Side-chain replacements in a minibinder against a Variovorax response regulator

The starting design is a helical minibinder of 83 residues: MSIEKEAEELFEEFEKLVPKDEFLYYIGKNVLKPIFDRAVEKRKKNPGDEKISKKAEKIAKEIIEQMRYLIKQYSEYIKELNQ

Its target is a response regulator from Variovorax, or possibly one domain of it: MKPTAPTVLVVGAERHTFELLHEWLTEAGWRVADESTRDTWAPFHLVLVDVAFPRRDGAATLQRVSAEHAGTPVIMLSAMFHASIEACGELARSLGVAGVLPKPVRREALTAVVRRLSRPPLP

Co-folded model of the target and the binder:
Amino acid sequence: MKPTAPTVLVVGAERHTFELLHEWLTEAGWRVADESTRDTWAPFHLVLVDVAFPRRDGAATLQRVSAEHAGTPVIMLSAMFHASIEACGELARSLGVAGVLPKPVRREALTAVVRRLSRPPLP
Amino acid sequence: MSIEKEAEELFEEFEKLVPKDEFLYYIGKNVLKPIFDRAVEKRKKNPGDEKISKKAEKIAKEIIEQMRYLIKQYSEYIKELNQ
């Protein structure tokens, strides 16, 4: 019996951002879903939500994702955070999310957050 | 100008720029500002503690840069909307 890869849902990302996230998460051993494939891969180990900035619909997206996936760690991605900010832990705690990633997302930052917040992927 | 005075001016500018009913206003007012204020308060409560002062200054500078970034990006967005 082979181990089952962990599954991550990506919500709200535009095509270009999603393609980068998909590539990097797949390389890290994750199965990656979006809204159109969510029923195929549920339940999820992790949810990444891209919160719009400067557009105004970000709060609604975050609220919906948090309610739909209660109990699953949520990482908030957004261009509202400056790429060099190091206070992401304090931001995440204040926002009630498991992590915060500034955009443009760096591969190293994504990998570090995902590994820190998930159980190690099954061998 | 002190880091506290600089931040006060930035938060005032931000609060005038961003409508109170936007999520971004909540981020500035209820997330970023309290982080800044806690850092400054911790430094004041621990006079002479160099480790605390250095950490507080780093956090405060990050919040200031974050506020400058938000003001710039949102101002550019509003200008685009008004074209």

All structures and binding effects described here are computed, not measured.

The binder rests its second and third helices against a target surface made largely of loops. Helix 2 presents the nonpolar F23, L24, I27, V31 and I35, and E22 in the preceding loop pairs with target R56. Helix 3 runs from K58 and E62, beside target E86, through Q66, Y69 and L70, along the target's M80 loop, to Q73, Y74 and Y77, near target F53, P54 and R56. Each mutant is made from and compared with the baseline, the best design so far.

1. I35Q/Y74F ranks far lower than the baseline. Binder I35 originally lies against target E90 and L91, and Y74 hydrogen-bonds to target R56. The replacements make one side chain polar and strip the hydroxyl from the other. Either could matter, but the mutant yields no reliable model of the complex to inspect.

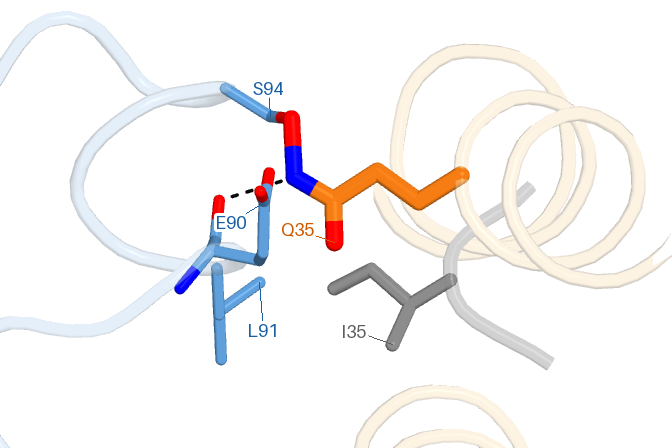
I35Q is shown with the old side chain in gray, the new one in orange, and target E90, L91 and S94 in blue. These views use one predicted model apiece and draw its polar contacts as dashes; the text counts only contacts that most of the models share.

2. L24Y/E62F lowers predicted affinity. Binder Y24 keeps target F53 and adds M80, while F62 trades hydrogen bonds to the backbone of target E86 and A87 for packing against A87 and C88. Binder Y69 also loses its hydrogen bond to target A79. The added rings may disturb neighboring contacts more than their packing repays.

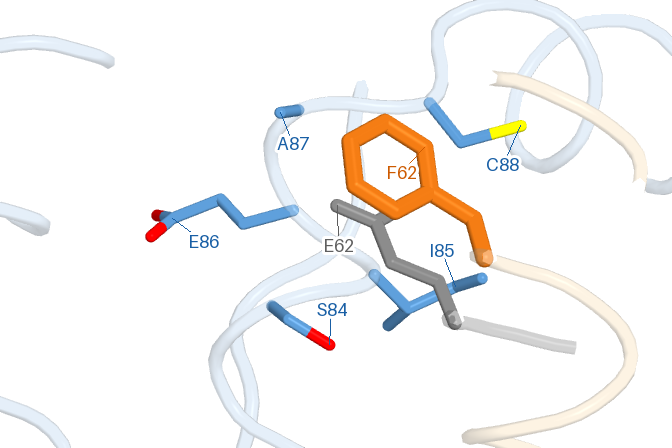
E62F appears beside target residues S84 through C88.

3. K58N/Q73F underperforms in silico. Binder N58 gives up the salt bridge to target E86. F73 retains target F53 and reaches A79, but binder L70 loses its own contact with F53, so the rigid ring may compete with its neighbor for space.

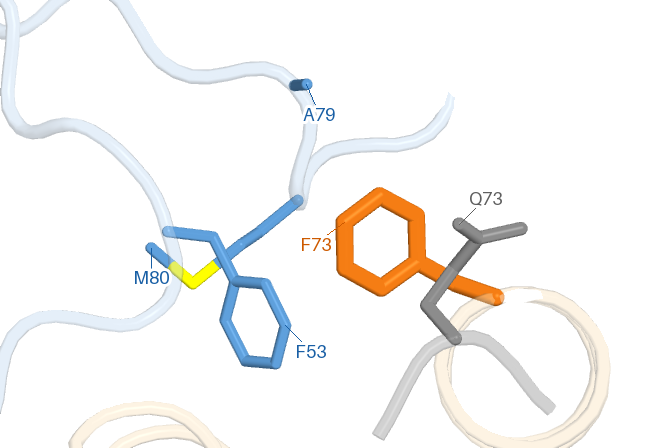
Q73F is drawn with target F53, A79 and M80.

4. K58E/I78Q is predicted to be tolerated, and the baseline stays. Neither new side chain on helix 3 holds a steady contact, although I78 only grazes target R56 to begin with. The salt bridge to target E86 seems dispensable, though a new one between binder D21 and target R56 may compensate.

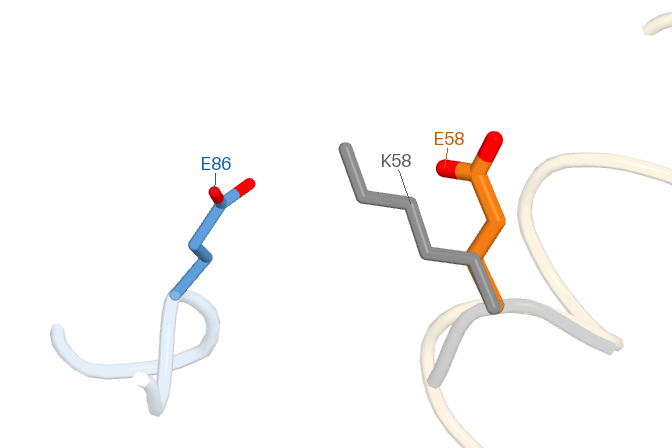
K58E is shown with target E86.

5. With I35D/Y69E, predicted affinity is about unchanged, and the baseline is retained. Binder Y69 normally covers target M80, F81 and H82, whereas E69 finds no lasting partner. The binder shifts, and position 35 leaves target E90 and L91 to hydrogen-bond with H82. This rearrangement may offset the missing ring.

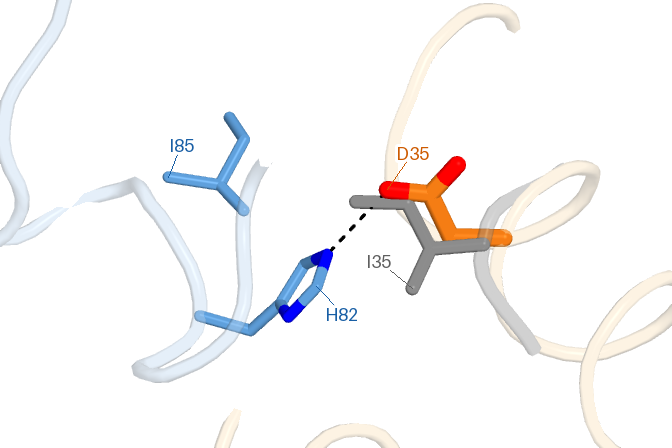
I35D is shown near target H82 and I85, with the old binder laid onto the new pose.

6. I27W/E62K is predicted to be severely damaging. Binder I27 touches only target M80, while W27 also reaches F81, I85, L91 and L95. K62 loses the glutamate's hydrogen bonds and merely brushes target S84 and I85. Wider contact need not mean better fit: the indole may crowd the interface, or the lysine may be costly.

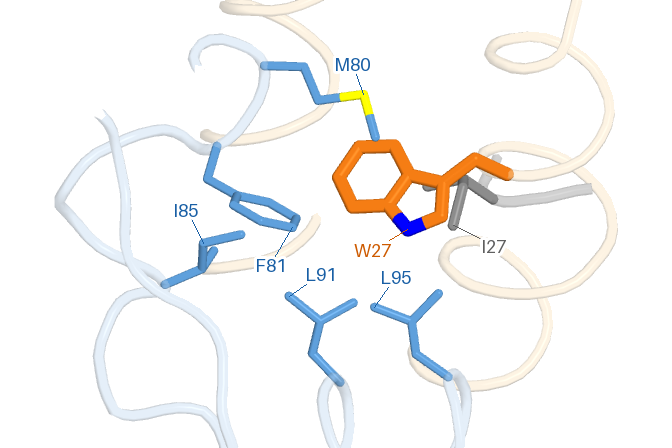
I27W appears among target M80, F81, I85, L91 and L95.

7. For I27Q/Y74W, predicted affinity is much lower. The mutant puts an amide where binder I27 meets the nonpolar target M80, and a bulkier ring where Y74 bonds to target R56. Burying an unpaired amide is generally costly, but without a dependable pose this explanation remains conjecture.

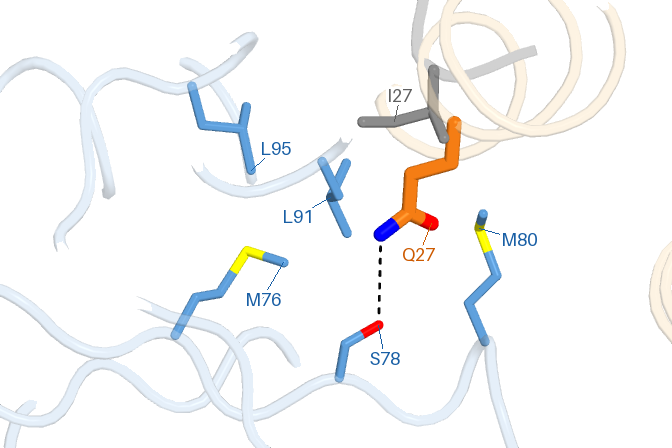
I27Q is drawn with target M76, S78, M80, L91 and L95.

8. F23L/V31L underperforms by a wide margin in silico. Binder F23 nestles among target V51, A59, M76 and M80, but L23 reaches only G58 and A59. L31 adds target L91 to the valine's contacts with S94 and L95. An underfilled hydrophobic pocket is the likelier cause, although the replacements are not tested separately.

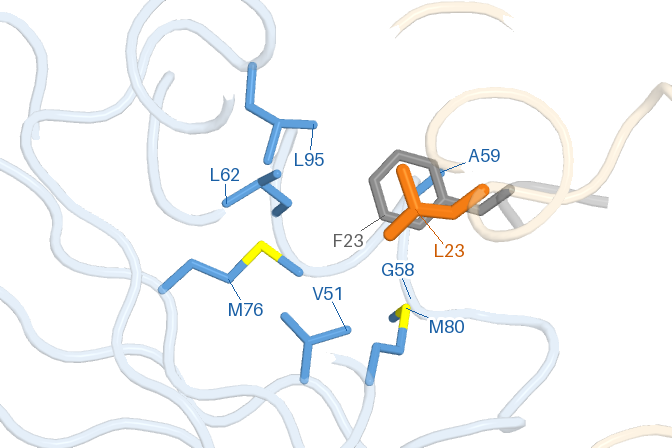
F23L is shown amid target residues including V51, G58, A59, M76 and M80.

9. K58N/L70W ranks lower. The salt bridge to target E86 disappears again, and binder W70 exchanges the leucine's packing against target F53 and M80 for a hydrogen bond to the M80 backbone. Since mutant 4 tolerates losing that bridge, the lost packing is the more plausible explanation.

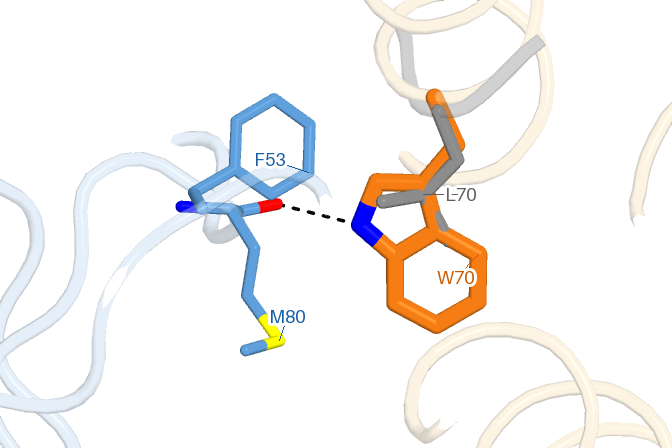
L70W appears beside target F53 and M80.

10. F23Y/L24N decreases predicted affinity. Binder Y23 keeps target A59 and M80 but loses V51 and M76, suggesting that a hydroxyl suits this nonpolar pocket poorly. N24 stays against target F53 and adds a hydrogen bond to the P54 backbone, which does not rescue the pair.

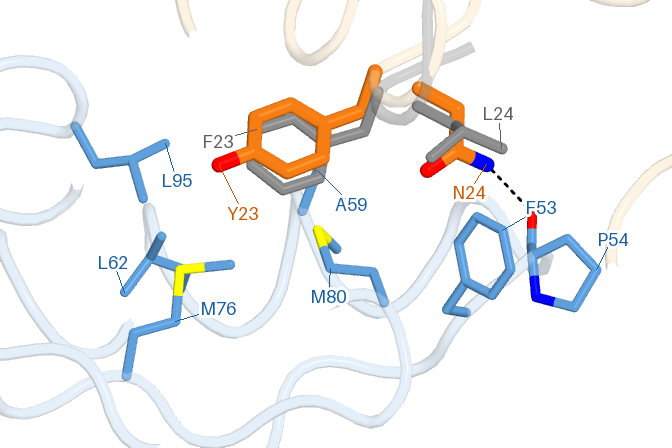
F23Y and L24N are shown with target residues including F53, P54, A59, M76 and M80.

11. K58L/Y69E is predicted to be damaging. Binder L58 touches target E86 without pairing with its charge. E69 forfeits the tyrosine's hydrogen bond to the target A79 backbone and its packing across M80, F81 and H82. Unlike in mutant 5, no new contacts appear elsewhere, which may explain the difference.

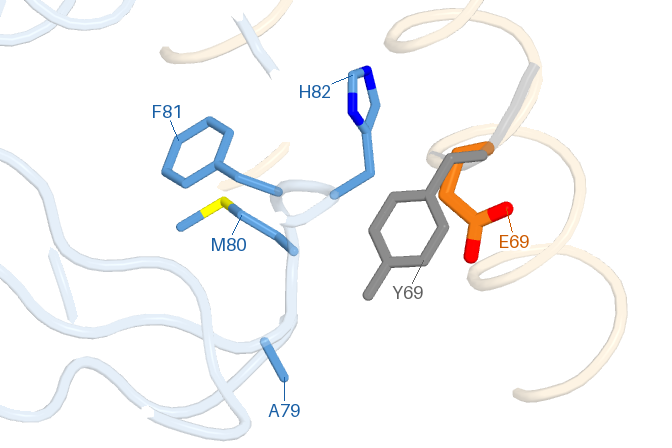
Y69E is drawn with target A79, M80, F81 and H82.

12. On making Q66I/Y69Q, predicted affinity decreases sharply. In the baseline, binder Q66 hydrogen-bonds to the backbone of target M80 and H82 and lies against F81 and I85. An isoleucine side chain cannot form those bonds, and Q69 lacks the ring that covers the same loop. Both holds may fail together, but the mutant cannot be placed with confidence.

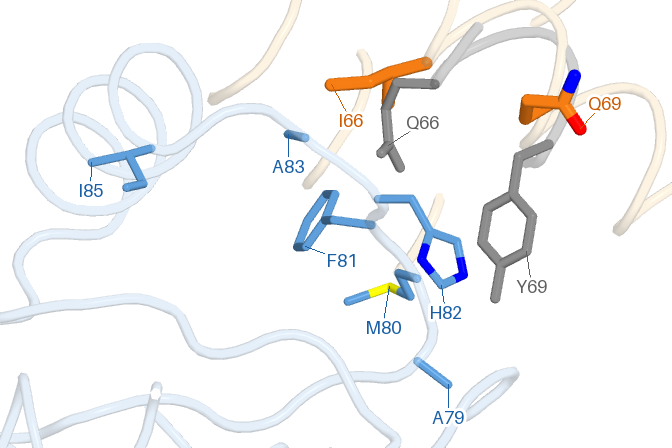
Q66I and Y69Q appear with target A79 through A83 and I85.

13. E62D/Q73M ranks higher and becomes the baseline. The shorter binder D62 leaves target E86 and settles against S84, forming a hydrogen bond through its own backbone. M73 spans target F53 and M80, and binder F23 gains a backbone-to-backbone hydrogen bond with target R55. Reduced repulsion from target E86 and flexible nonpolar packing could both contribute.

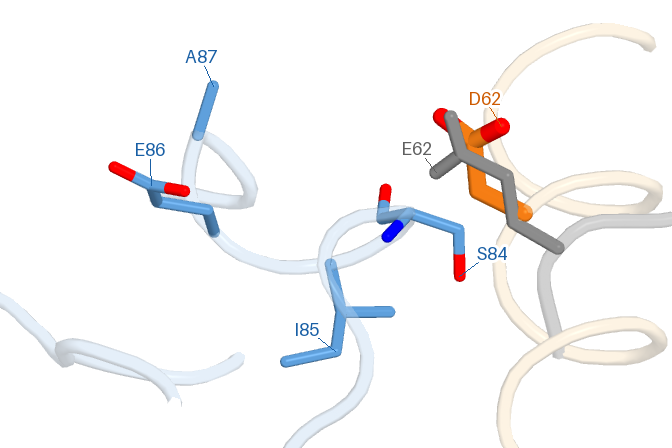
E62D is shown beside target S84, I85, E86 and A87.

14. E22D/Y77R ranks far below this new baseline. Binder E22 now only skims target P54 and R55, and D22 has no steady contact. Y77 lies against target F53 and P54, but R77 keeps only P54. The hydrogen bonds to target R55 and S84 also vanish, suggesting a disturbance across the interface.

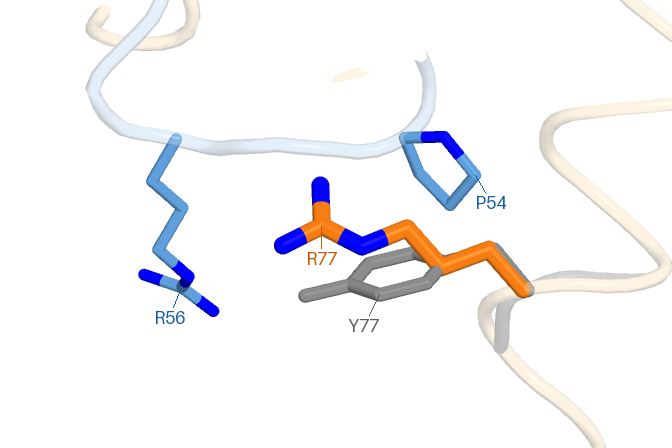
Y77R appears near target P54 and R56, with the old binder superimposed on the new pose.

15. Predicted affinity is lower for Y69F/Y77E. Binder F69 preserves the ring's packing but has no hydroxyl to bond with the target A79 backbone. E77 keeps target P54 and loses F53, as arginine does. Either loss could account for the decline.

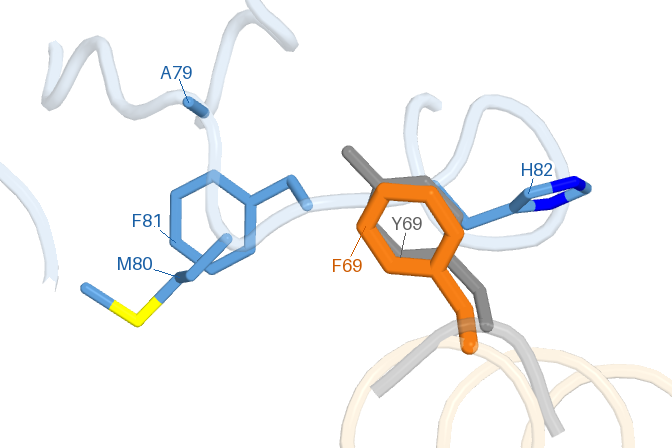
Y69F is shown alongside target A79, M80, F81 and H82.

16. I27M/L70D underperforms the baseline in silico. Binder M27 retains target M80 and adds F81, while D70 scarcely reaches the M80 side chain on which leucine rests. A carboxylate beside this hydrophobic patch probably costs more than any benefit from the added packing.

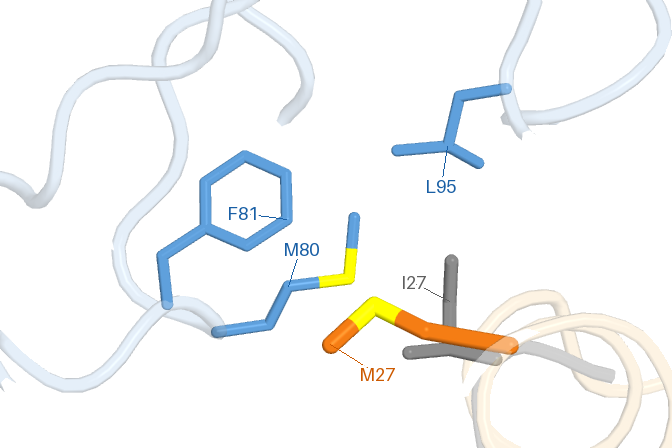
I27M is drawn with target M80, F81 and L95.

17. I27F/V31P is predicted to be highly damaging. Binder F27 abandons target M80 for L95. P31 rests against target L91, which valine only brushes, but proline lacks a backbone amide hydrogen and may distort helix 2. Lost hydrogen bonds to target R55 and S84 are consistent with a wider disruption.

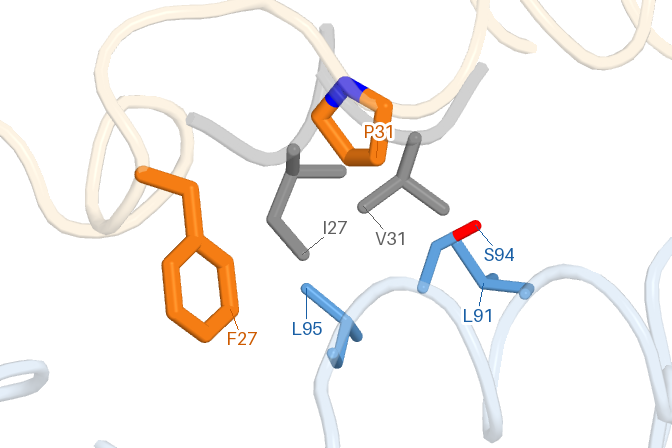
I27F and V31P are shown with target L91, S94 and L95, the old binder overlaid on the new pose.

18. L24V/D62L is predicted to be advantageous and is carried forward. Binder V24 keeps target F53 while releasing M80. L62 stays against target S84 and extends to A87 and C88, and binder E65 and R38 gain hydrogen bonds to target S84 and S94, respectively. Leucine plausibly fits this patch without placing a charge near target E86, though V24 may share the credit.

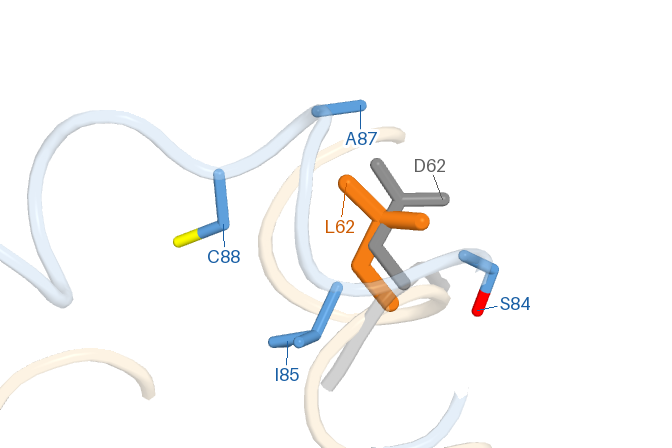
D62L appears beside target S84, I85, A87 and C88.

The best design overall is mutant 18, which carries L24V/E62L/Q73M relative to the start, ranks far higher than it, and has a confidently predicted interface: MSIEKEAEELFEEFEKLVPKDEFVYYIGKNVLKPIFDRAVEKRKKNPGDEKISKKAEKIAKLIIEQMRYLIKMYSEYIKELNQ

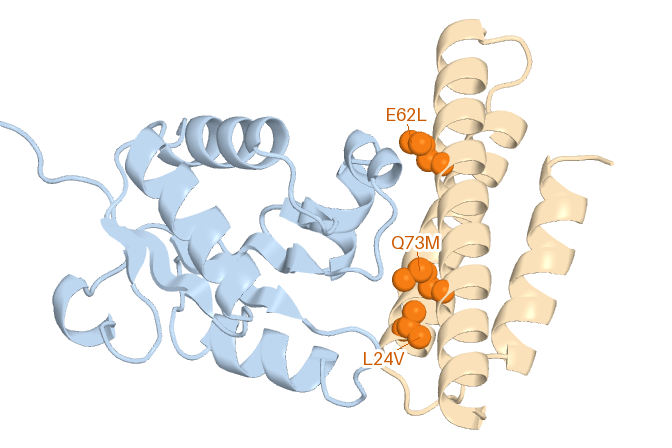
The whole final complex is shown with the target in pale blue, the binder in pale orange, and the L24V, E62L and Q73M side chains as orange spheres.

For this target, the predictions favor a nonpolar center around target M80 and F53, bordered by hydrogen bonds. Because replacements come in pairs, preferences at single positions are inferences. On binder helix 2, the models favor phenylalanine at 23 to reach target V51 and M76, with compact aliphatic side chains at 24, 27 and 31. On helix 3, they favor Q66 and Y69, which both cover the target's M80 loop and bond to its backbone, along with leucine at 70, flexible methionine at 73, and tyrosines at 74 and 77 beside target F53 and P54. At binder position 62, leucine features in the top-ranked design and aspartate in the next, while the salt bridge from K58 appears optional.

The predictions disfavor mutants that shrink or hydroxylate binder F23, put aromatic rings at 24, 27, 62 or 73, or introduce proline at 31 or lysine at 62. The same holds for tryptophan or aspartate at 70, a charge at 77, and replacing Q66 and Y69 together. Overall, they favor side chains that fit the available space over those that simply touch more of the target.